# Binding a gp53-like domain with an antibody Fv

Target, a gp53-like domain-containing protein from Phascolarctobacterium faecium: MVYKQWGYGNSESTQTFPIKFTNSVIGIYGSKRAINYEYTFAATSITNTNFFMSTRNAEGNSRVIACNWLAIGQ

Starting Fv: VH: QVHLQQSGAELLRPGTSVKMSCKASGYTFTDYPIGWTKQRPGHGLEWIGDIYPASGVANYNEKFKGKATLTADKSSSTAYMQFSSLTSEDSAIYYCARENYSEYSAQYSDYWGQGTSVTVSS VL: DIILTQDELSNPVTSGESVSISCRSSKSVLISDGLSDLNWFLQRPGQSPQLLIYLGSKRASGVSDRFSGSGSGTDFTLEISRVKAEDVGVYYCQQTRDIPYTFGGGTKLEIK

The predicted pose of the binder on its target:
Amino acid sequence: MVYKQWGYGNSESTQTFPIKFTNSVIGIYGSKRAINYEYTFAATSITNTNFFMSTRNAEGNSRVIACNWLAIGQ
Amino acid sequence: QVHLQQSGAELLRPGTSVKMSCKASGYTFTDYPIGWTKQRPGHGLEWIGDIYPASGVANYNEKFKGKATLTADKSSSTAYMQFSSLTSEDSAIYYCARENYSEYSAQYSDYWGQGTSVTVSS
Amino acid sequence: DIILTQDELSNPVTSGESVSISCRSSKSVLISDGLSDLNWFLQRPGQSPQLLIYLGSKRASGVSDRFSGSGSGTDFTLEISRVKAEDVGVYYCQQTRDIPYTFGGGTKLEIK
């Protein structure tokens, strides 16, 4: 059974899924919220309970950016 | 009750290195970056860079790249800045500050340490 | 780098009067929704900088309502009403739109 979870939070921190995925996380997708900054979303350190949300620019610099995210998994 | 406690004054010779500290308390250290700012008399304030304790990633002002090294120790809630190859131009007060963020992701430094005075004698 | 320019105050200010401090940016620091990545700090003699205003106009927690910020994009003003002795020091604007973050040169407030 594939299901979807979503959230909102600041990047450069761990985001916790509302409900633990029982099998695996298939993908995590995000977008910046109402901010015109040239930074790219990435999800790292993914577990069944959380992931690290990162936003970095082309120079490798980090910035805390508010993002919406969607996680798909089992 | 957020507090940033910086290490004491330093008197150093040219060509040596210095590592100064900024110990955070009263909040979750890994939730906020720590920024570093240089102040010389007559030269105002210069942002050196910041460190993200959760990831260990640092952003640098290009002017200080290769000169400054920013690190953080999560277990002691302490940020560090190391300067190499000291010259008289490095004589200044150095501040650490917690970088907060708005709902629009604007950054602002809401709490500052007391400063570390560095003097490089010729 | 974004350059912030602050004018000097020409004379010491009389206690109880109002004063305006300007900050001009070499590049727009506008972010979404007409808000700007511009902060204001006060550094009192012998002290660390203290945040007064962020987002160009939002007062930091615990800051007196005698301080107000205005402007957007490139031209910003800090207004101080009913100036008191505790307001003496140097006022800095700072942009955080682009790395490196930069400060204005500072505006010294003195009371006669």

The site combines strand residues, including Glu12 to Thr14, Phe52, Arg56 and Ala66, with loops around Tyr37 and Arg63. Binder residues carry H: or L: for the heavy or light chain, and unprefixed residues are the target's. Numbering is sequential along each chain. All structures and outcomes come from computation rather than experiment.

Each variant is built on the incumbent, the best design so far, and compared with it.

## 1. L:Asp37 to Gly

Problem: What is the predicted effect of L:Asp37 to Gly on binding?

Solution: Strongly negative, so the starting design stays. The aspartate forms a salt bridge with Arg63 and a hydrogen bond with Tyr37. Glycine has no side chain to supply either, which probably explains why no reliable complex emerges.

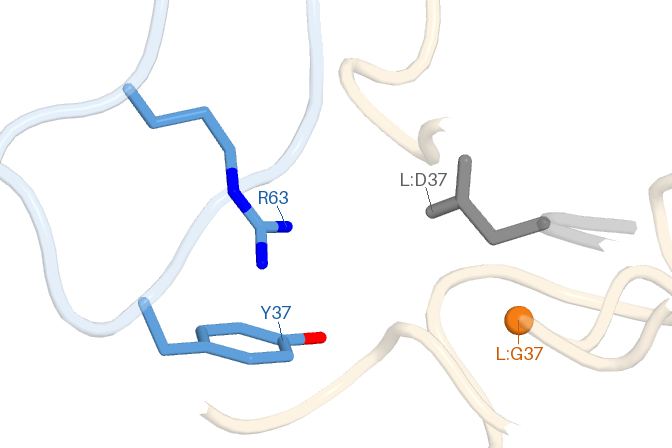
L:Asp37 to Gly, with the old side chain gray, the new residue orange, and target Tyr37 and Arg63 blue. These views use one predicted model apiece and draw its polar contacts as dashes; the description keeps to bonds found in a majority of the models.

## 2. H:Ala54 to Glu, L:Leu30 to Val

Problem: How is a variant with H:Ala54 to Glu and L:Leu30 to Val expected to bind?

Solution: More tightly, by prediction, and it becomes the incumbent. Alanine only grazes Glu12 and Phe52, whereas the longer glutamate rests against Ser13 and Phe52 and hydrogen-bonds to Thr14's backbone and side chain. L:Leu30 has no lasting contact, but the valine's backbone hydrogen-bonds to Asn36. Either mutation, or both, could be responsible.

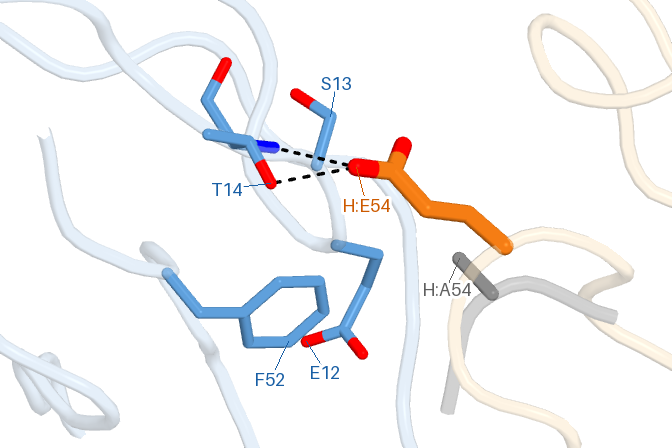
H:Ala54 to Glu beside Glu12, Ser13, Thr14 and Phe52.

## 3. H:Tyr101 to Asn

Problem: Classify predicted binding after H:Tyr101 to Asn as increased, decreased or unchanged.

Solution: Greatly decreased, and the mutation is dropped. Both residues lie against Val64, so the contacts alone do not explain the loss. A small polar amide may cover this hydrophobic side chain less well than an aromatic ring.

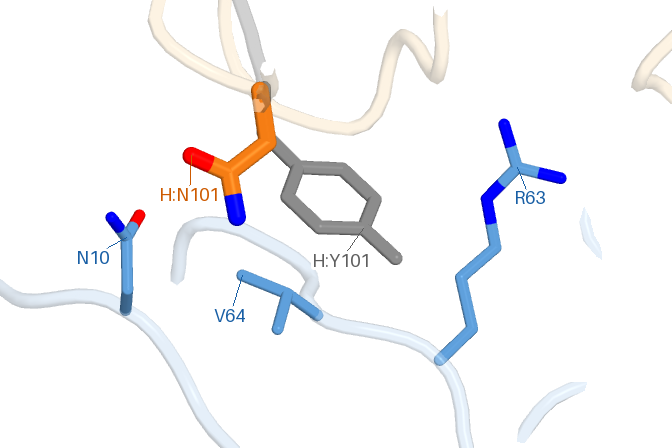
H:Tyr101 to Asn beside Asn10, Arg63 and Val64.

## 4. H:Tyr52 to Phe

Problem: True or false: H:Tyr52 to Phe is predicted to favor binding.

Solution: True, and the mutation joins the incumbent. The ring still sits against Glu12, Ser62 and Val64, although the hydrogen bond to Ser62's backbone disappears. Perhaps that bond does not repay the cost of stripping water from the hydroxyl.

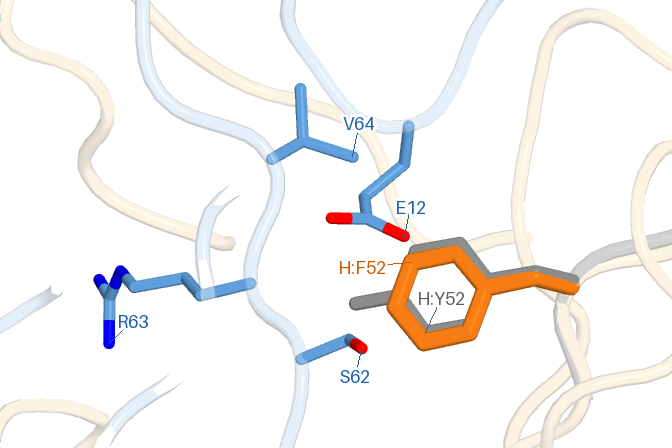
H:Tyr52 to Phe beside Glu12, Ser62, Arg63 and Val64.

## 5. H:Gln107 to Leu

Problem: What is the computed effect of H:Gln107 to Leu on binding?

Solution: Neutral, so the incumbent stands. Either residue only brushes Arg63. Elsewhere, H:Ser105 gains a backbone hydrogen bond to Tyr37 while L:Arg97 loses its packing against that ring, changes that may offset each other.

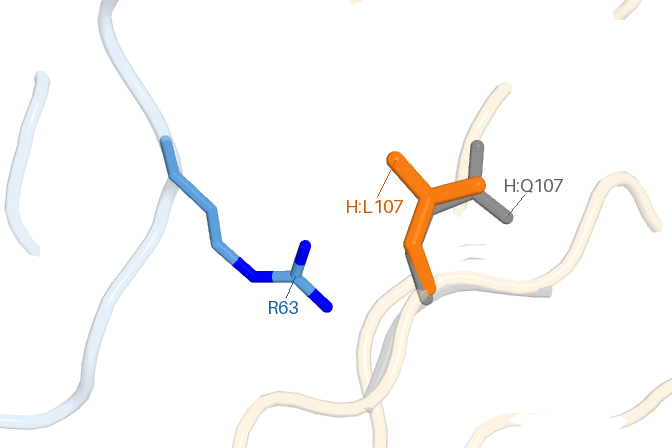
H:Gln107 to Leu beside Arg63.

## 6. L:Ile31 to Arg, L:Ile99 to Glu

Problem: Describe the expected binding with L:Ile31 to Arg and L:Ile99 to Glu.

Solution: It is predicted to be far weaker, and neither mutation is kept. In the incumbent, L:Ile31's backbone hydrogen-bonds to Asn36 and L:Ile99 leans on Asn61. The variant cannot be placed reliably. Charges may fit poorly where these hydrophobic side chains sit, but the blame cannot be divided.

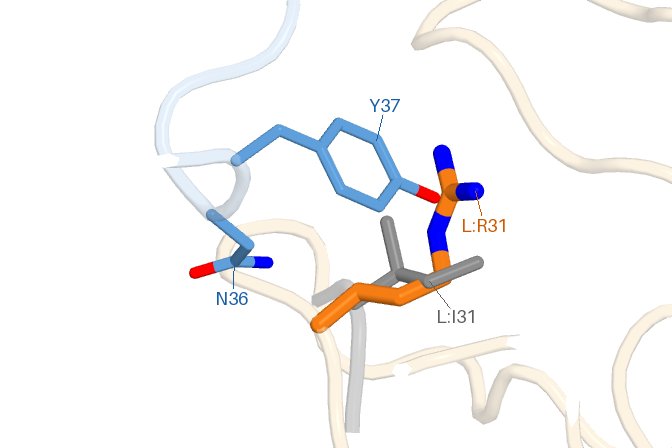
L:Ile31 to Arg, overlaid on the incumbent's pose, beside Asn36 and Tyr37.

## 7. H:Ser105 to Met

Problem: Is modelled binding increased, decreased or unchanged by H:Ser105 to Met?

Solution: Decreased, so serine stays. Methionine keeps the backbone hydrogen bond to Arg63 and settles against Ala34, Ile65 and Ala66, but loses serine's hydrogen bond to the Ala66 backbone. A small polar group seems to be worth more here than added hydrophobic contact.

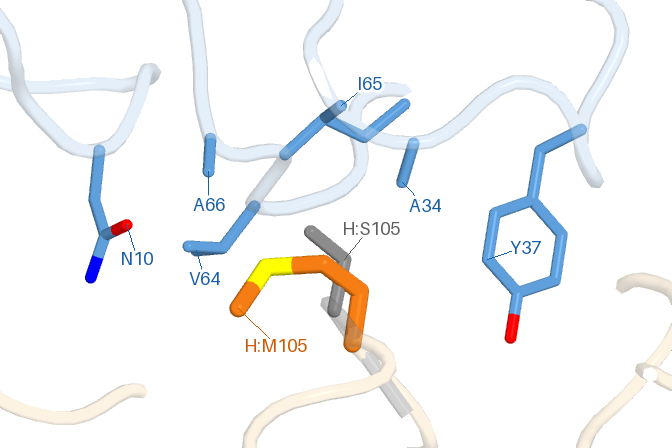
H:Ser105 to Met among target residues including Ala34, Ile65 and Ala66.

## 8. H:Val57 to Glu

Problem: True or false: H:Val57 to Glu is expected to favor binding.

Solution: False; predicted binding is about the same, and the incumbent remains. Valine scarcely reaches Arg56 and Ser62, while glutamate forms a salt bridge with Arg56. Competition from water may leave that pairing with little net value.

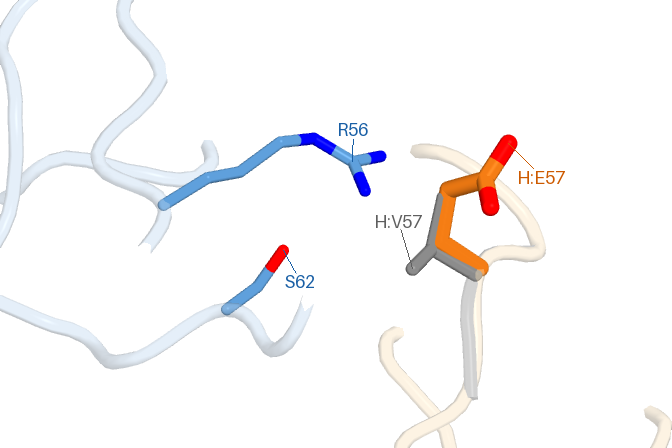
H:Val57 to Glu beside Arg56 and Ser62.

## 9. H:Tyr101 to Ile

Problem: What is the predicted effect of H:Tyr101 to Ile on binding?

Solution: Negative, and tyrosine is retained. Isoleucine still meets Val64, and H:Ser105 gains packing against Ile65, so the contacts offer no clear cause. Taken with the asparagine variant, this suggests that the ring's size or flat shape matters beyond hydrophobicity.

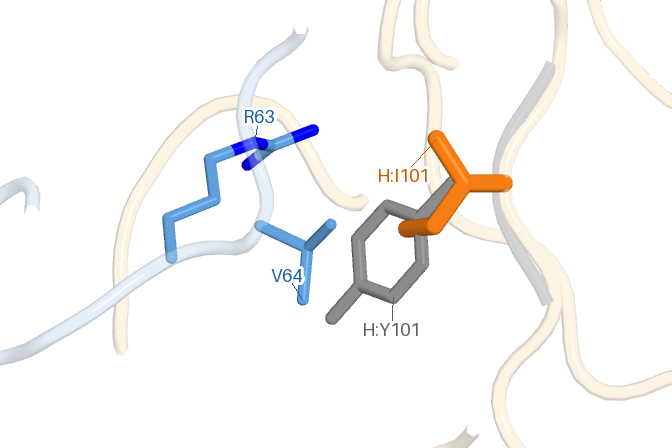
H:Tyr101 to Ile beside Arg63 and Val64.

## 10. H:Tyr104 to Glu

Problem: How does the H:Tyr104 to Glu variant bind in the model?

Solution: Its predicted binding roughly matches the incumbent's, and it is set aside. Both residues only skim Ala34 and Tyr37, which may explain the tolerance. A new backbone hydrogen bond from H:Ser105 to Tyr37 brings no evident benefit.

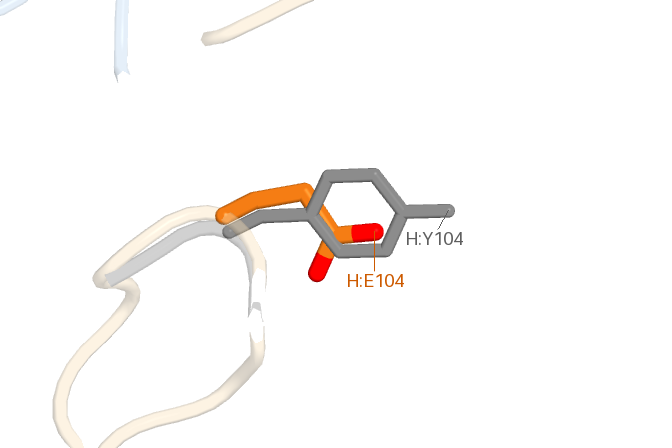
H:Tyr104 to Glu, with no target residue close enough to draw.

## 11. L:Asp37 to Tyr

Problem: Classify computed binding after L:Asp37 to Tyr as increased, decreased or unchanged.

Solution: Sharply decreased, so aspartate stays. It packs against and hydrogen-bonds to target Tyr37 and pairs with Arg63, whereas the variant yields no trustworthy complex. Since tiny glycine and bulky tyrosine both fare badly, the missing carboxylate is the likely common cause.

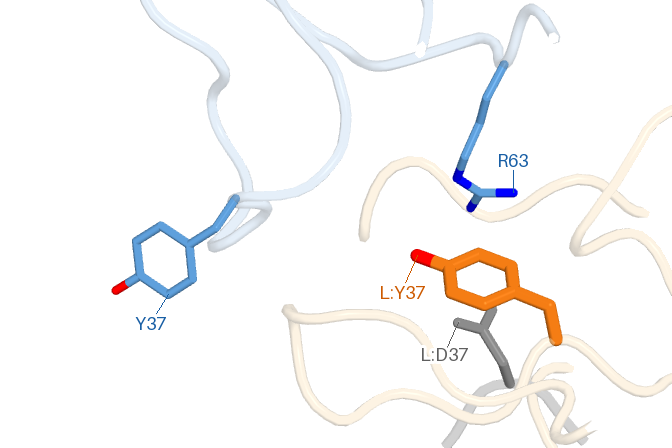
L:Asp37 to Tyr beside target Tyr37 and Arg63.

## 12. L:Val30 to Ala

Problem: True or false: L:Val30 to Ala is predicted to favor binding.

Solution: False; modelled binding is essentially unaffected, and valine stays. In this incumbent valine only grazes Asn36, and alanine makes no steady contact, so the side chain probably contributes little. Nearby, L:Ile31 trades its backbone hydrogen bond to Asn36 for packing, and L:Arg97 stops resting against Asn36.

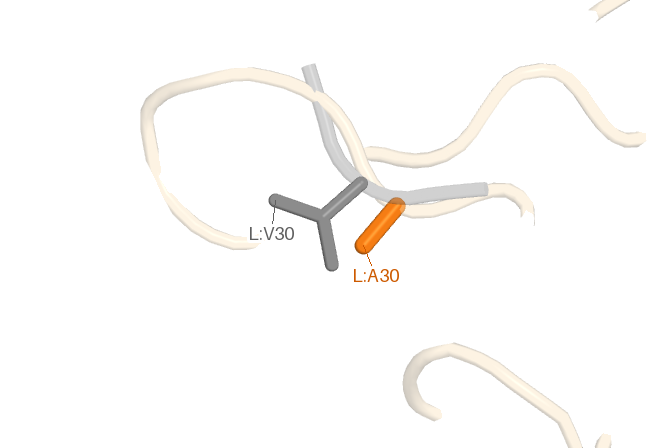
L:Val30 to Ala, with no target residue within drawing range.

## 13. H:Tyr101 to Leu, L:Ile99 to Leu

Problem: What is the expected effect on binding of H:Tyr101 to Leu with L:Ile99 to Leu?

Solution: Strongly negative, and both are discarded. The original residues lie against Val64 and Asn61 respectively, but the variant's placement is too uncertain to assign contacts. Losing the ring fits the earlier H:Tyr101 results, though the light-chain mutation may also contribute.

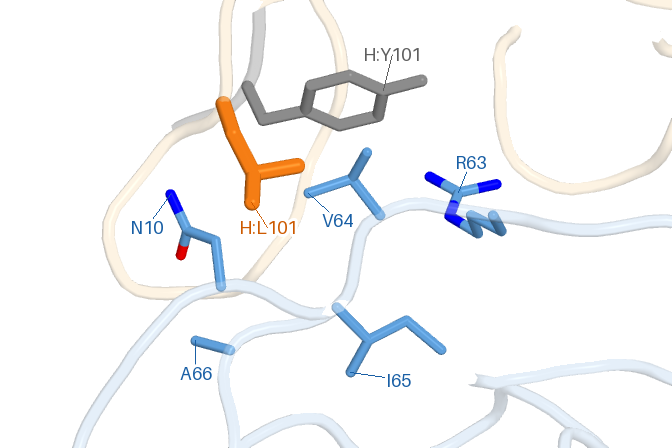
H:Tyr101 to Leu beside Asn10 and Arg63 through Ala66.

## 14. H:Val57 to Arg

Problem: Describe how the H:Val57 to Arg variant is expected to bind.

Solution: It is predicted to bind more tightly and becomes the incumbent. Where valine hardly meets the target, arginine lies along Arg56 and hydrogen-bonds to Gly60's backbone. These gains apparently outweigh the repulsion between neighboring positive charges. Given glutamate's neutral result, reach and hydrogen bonding may matter more here than opposite charge.

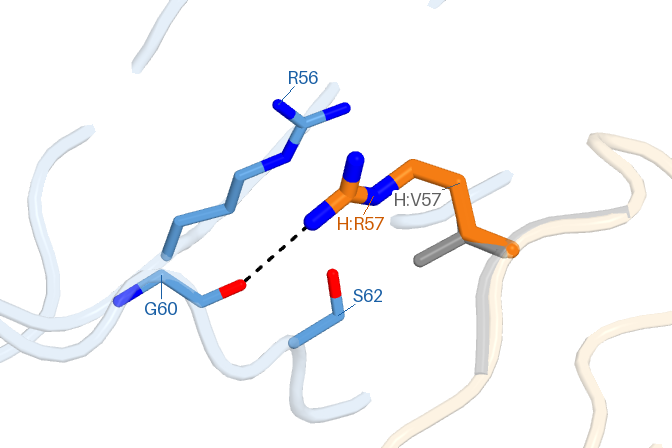
H:Val57 to Arg beside Arg56, Gly60 and Ser62.

## 15. H:Ser102 to Asp, H:Tyr104 to Asp

Problem: Is predicted binding increased, decreased or unchanged by H:Ser102 to Asp with H:Tyr104 to Asp?

Solution: Essentially unchanged, and neither is adopted. Before and after, the first position has no stable contact and the second merely brushes Ala34 and Tyr37. Packing shifts elsewhere may balance out: H:Tyr101 gains Asn10, H:Phe52 loses Val64, and L:Ile31 replaces L:Asp37 in packing against Tyr37.

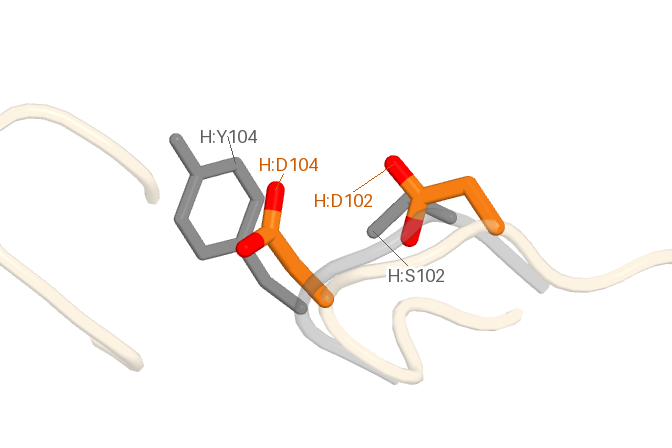
H:Tyr104 to Asp and H:Ser102 to Asp, with no target residue near enough to show.

## 16. H:Gln107 to Leu

Problem: True or false: with H:Arg57 in place, H:Gln107 to Leu is predicted to favor binding.

Solution: False; computed binding again changes little, and glutamine stays. Contact with Arg63 remains marginal for either residue. H:Glu54 loses its packing against target Phe52 without evident cost.

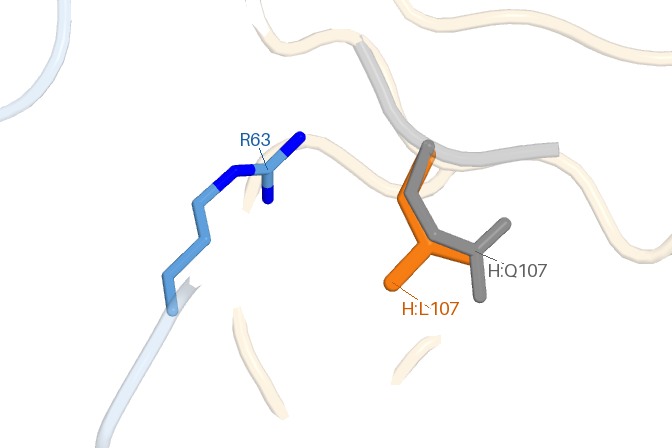
H:Gln107 to Leu beside Arg63.

## What the target wants

The best design carries H:Tyr52 to Phe, H:Ala54 to Glu, H:Val57 to Arg and L:Leu30 to Val, and is predicted to bind far better than the start.

Final Fv: VH: QVHLQQSGAELLRPGTSVKMSCKASGYTFTDYPIGWTKQRPGHGLEWIGDIFPESGRANYNEKFKGKATLTADKSSSTAYMQFSSLTSEDSAIYYCARENYSEYSAQYSDYWGQGTSVTVSS VL: DIILTQDELSNPVTSGESVSISCRSSKSVVISDGLSDLNWFLQRPGQSPQLLIYLGSKRASGVSDRFSGSGSGTDFTLEISRVKAEDVGVYYCQQTRDIPYTFGGGTKLEIK

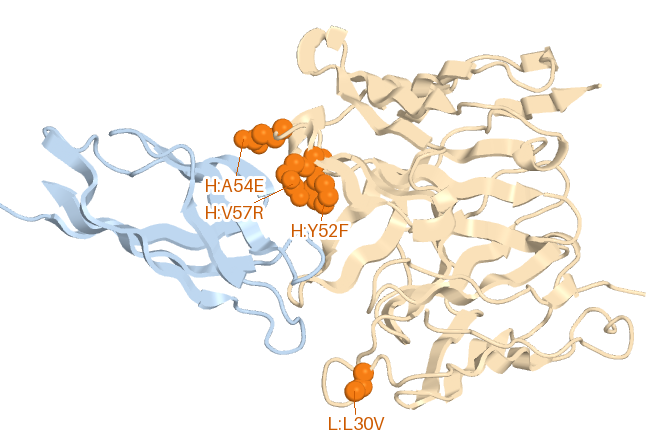
The final complex, with the target pale blue, the binder pale orange and the mutated side chains as orange spheres.

The predictions favor a carboxylate at L:Asp37 facing Arg63 and Tyr37, aromatic rings at H:Tyr101 and H:Phe52 against Val64, and a small hydrogen-bonding side chain at H:Ser105 beside Ala66. They also favor long polar side chains that reach the target's backbone: H:Arg57 at Gly60 and possibly H:Glu54 at Thr14, although the latter is introduced only together with L:Val30.

H:Asn59, L:Thr96 and L:Arg97 add polar contacts with the target's loops, but their alternatives are untested. The mutations tried at the peripheral H:Ser102, H:Tyr104 and H:Gln107 make little difference.

The predictions argue against replacing L:Asp37, removing the ring of H:Tyr101, enlarging H:Ser105 to methionine, or placing charges at L:Ile31 and L:Ile99 together.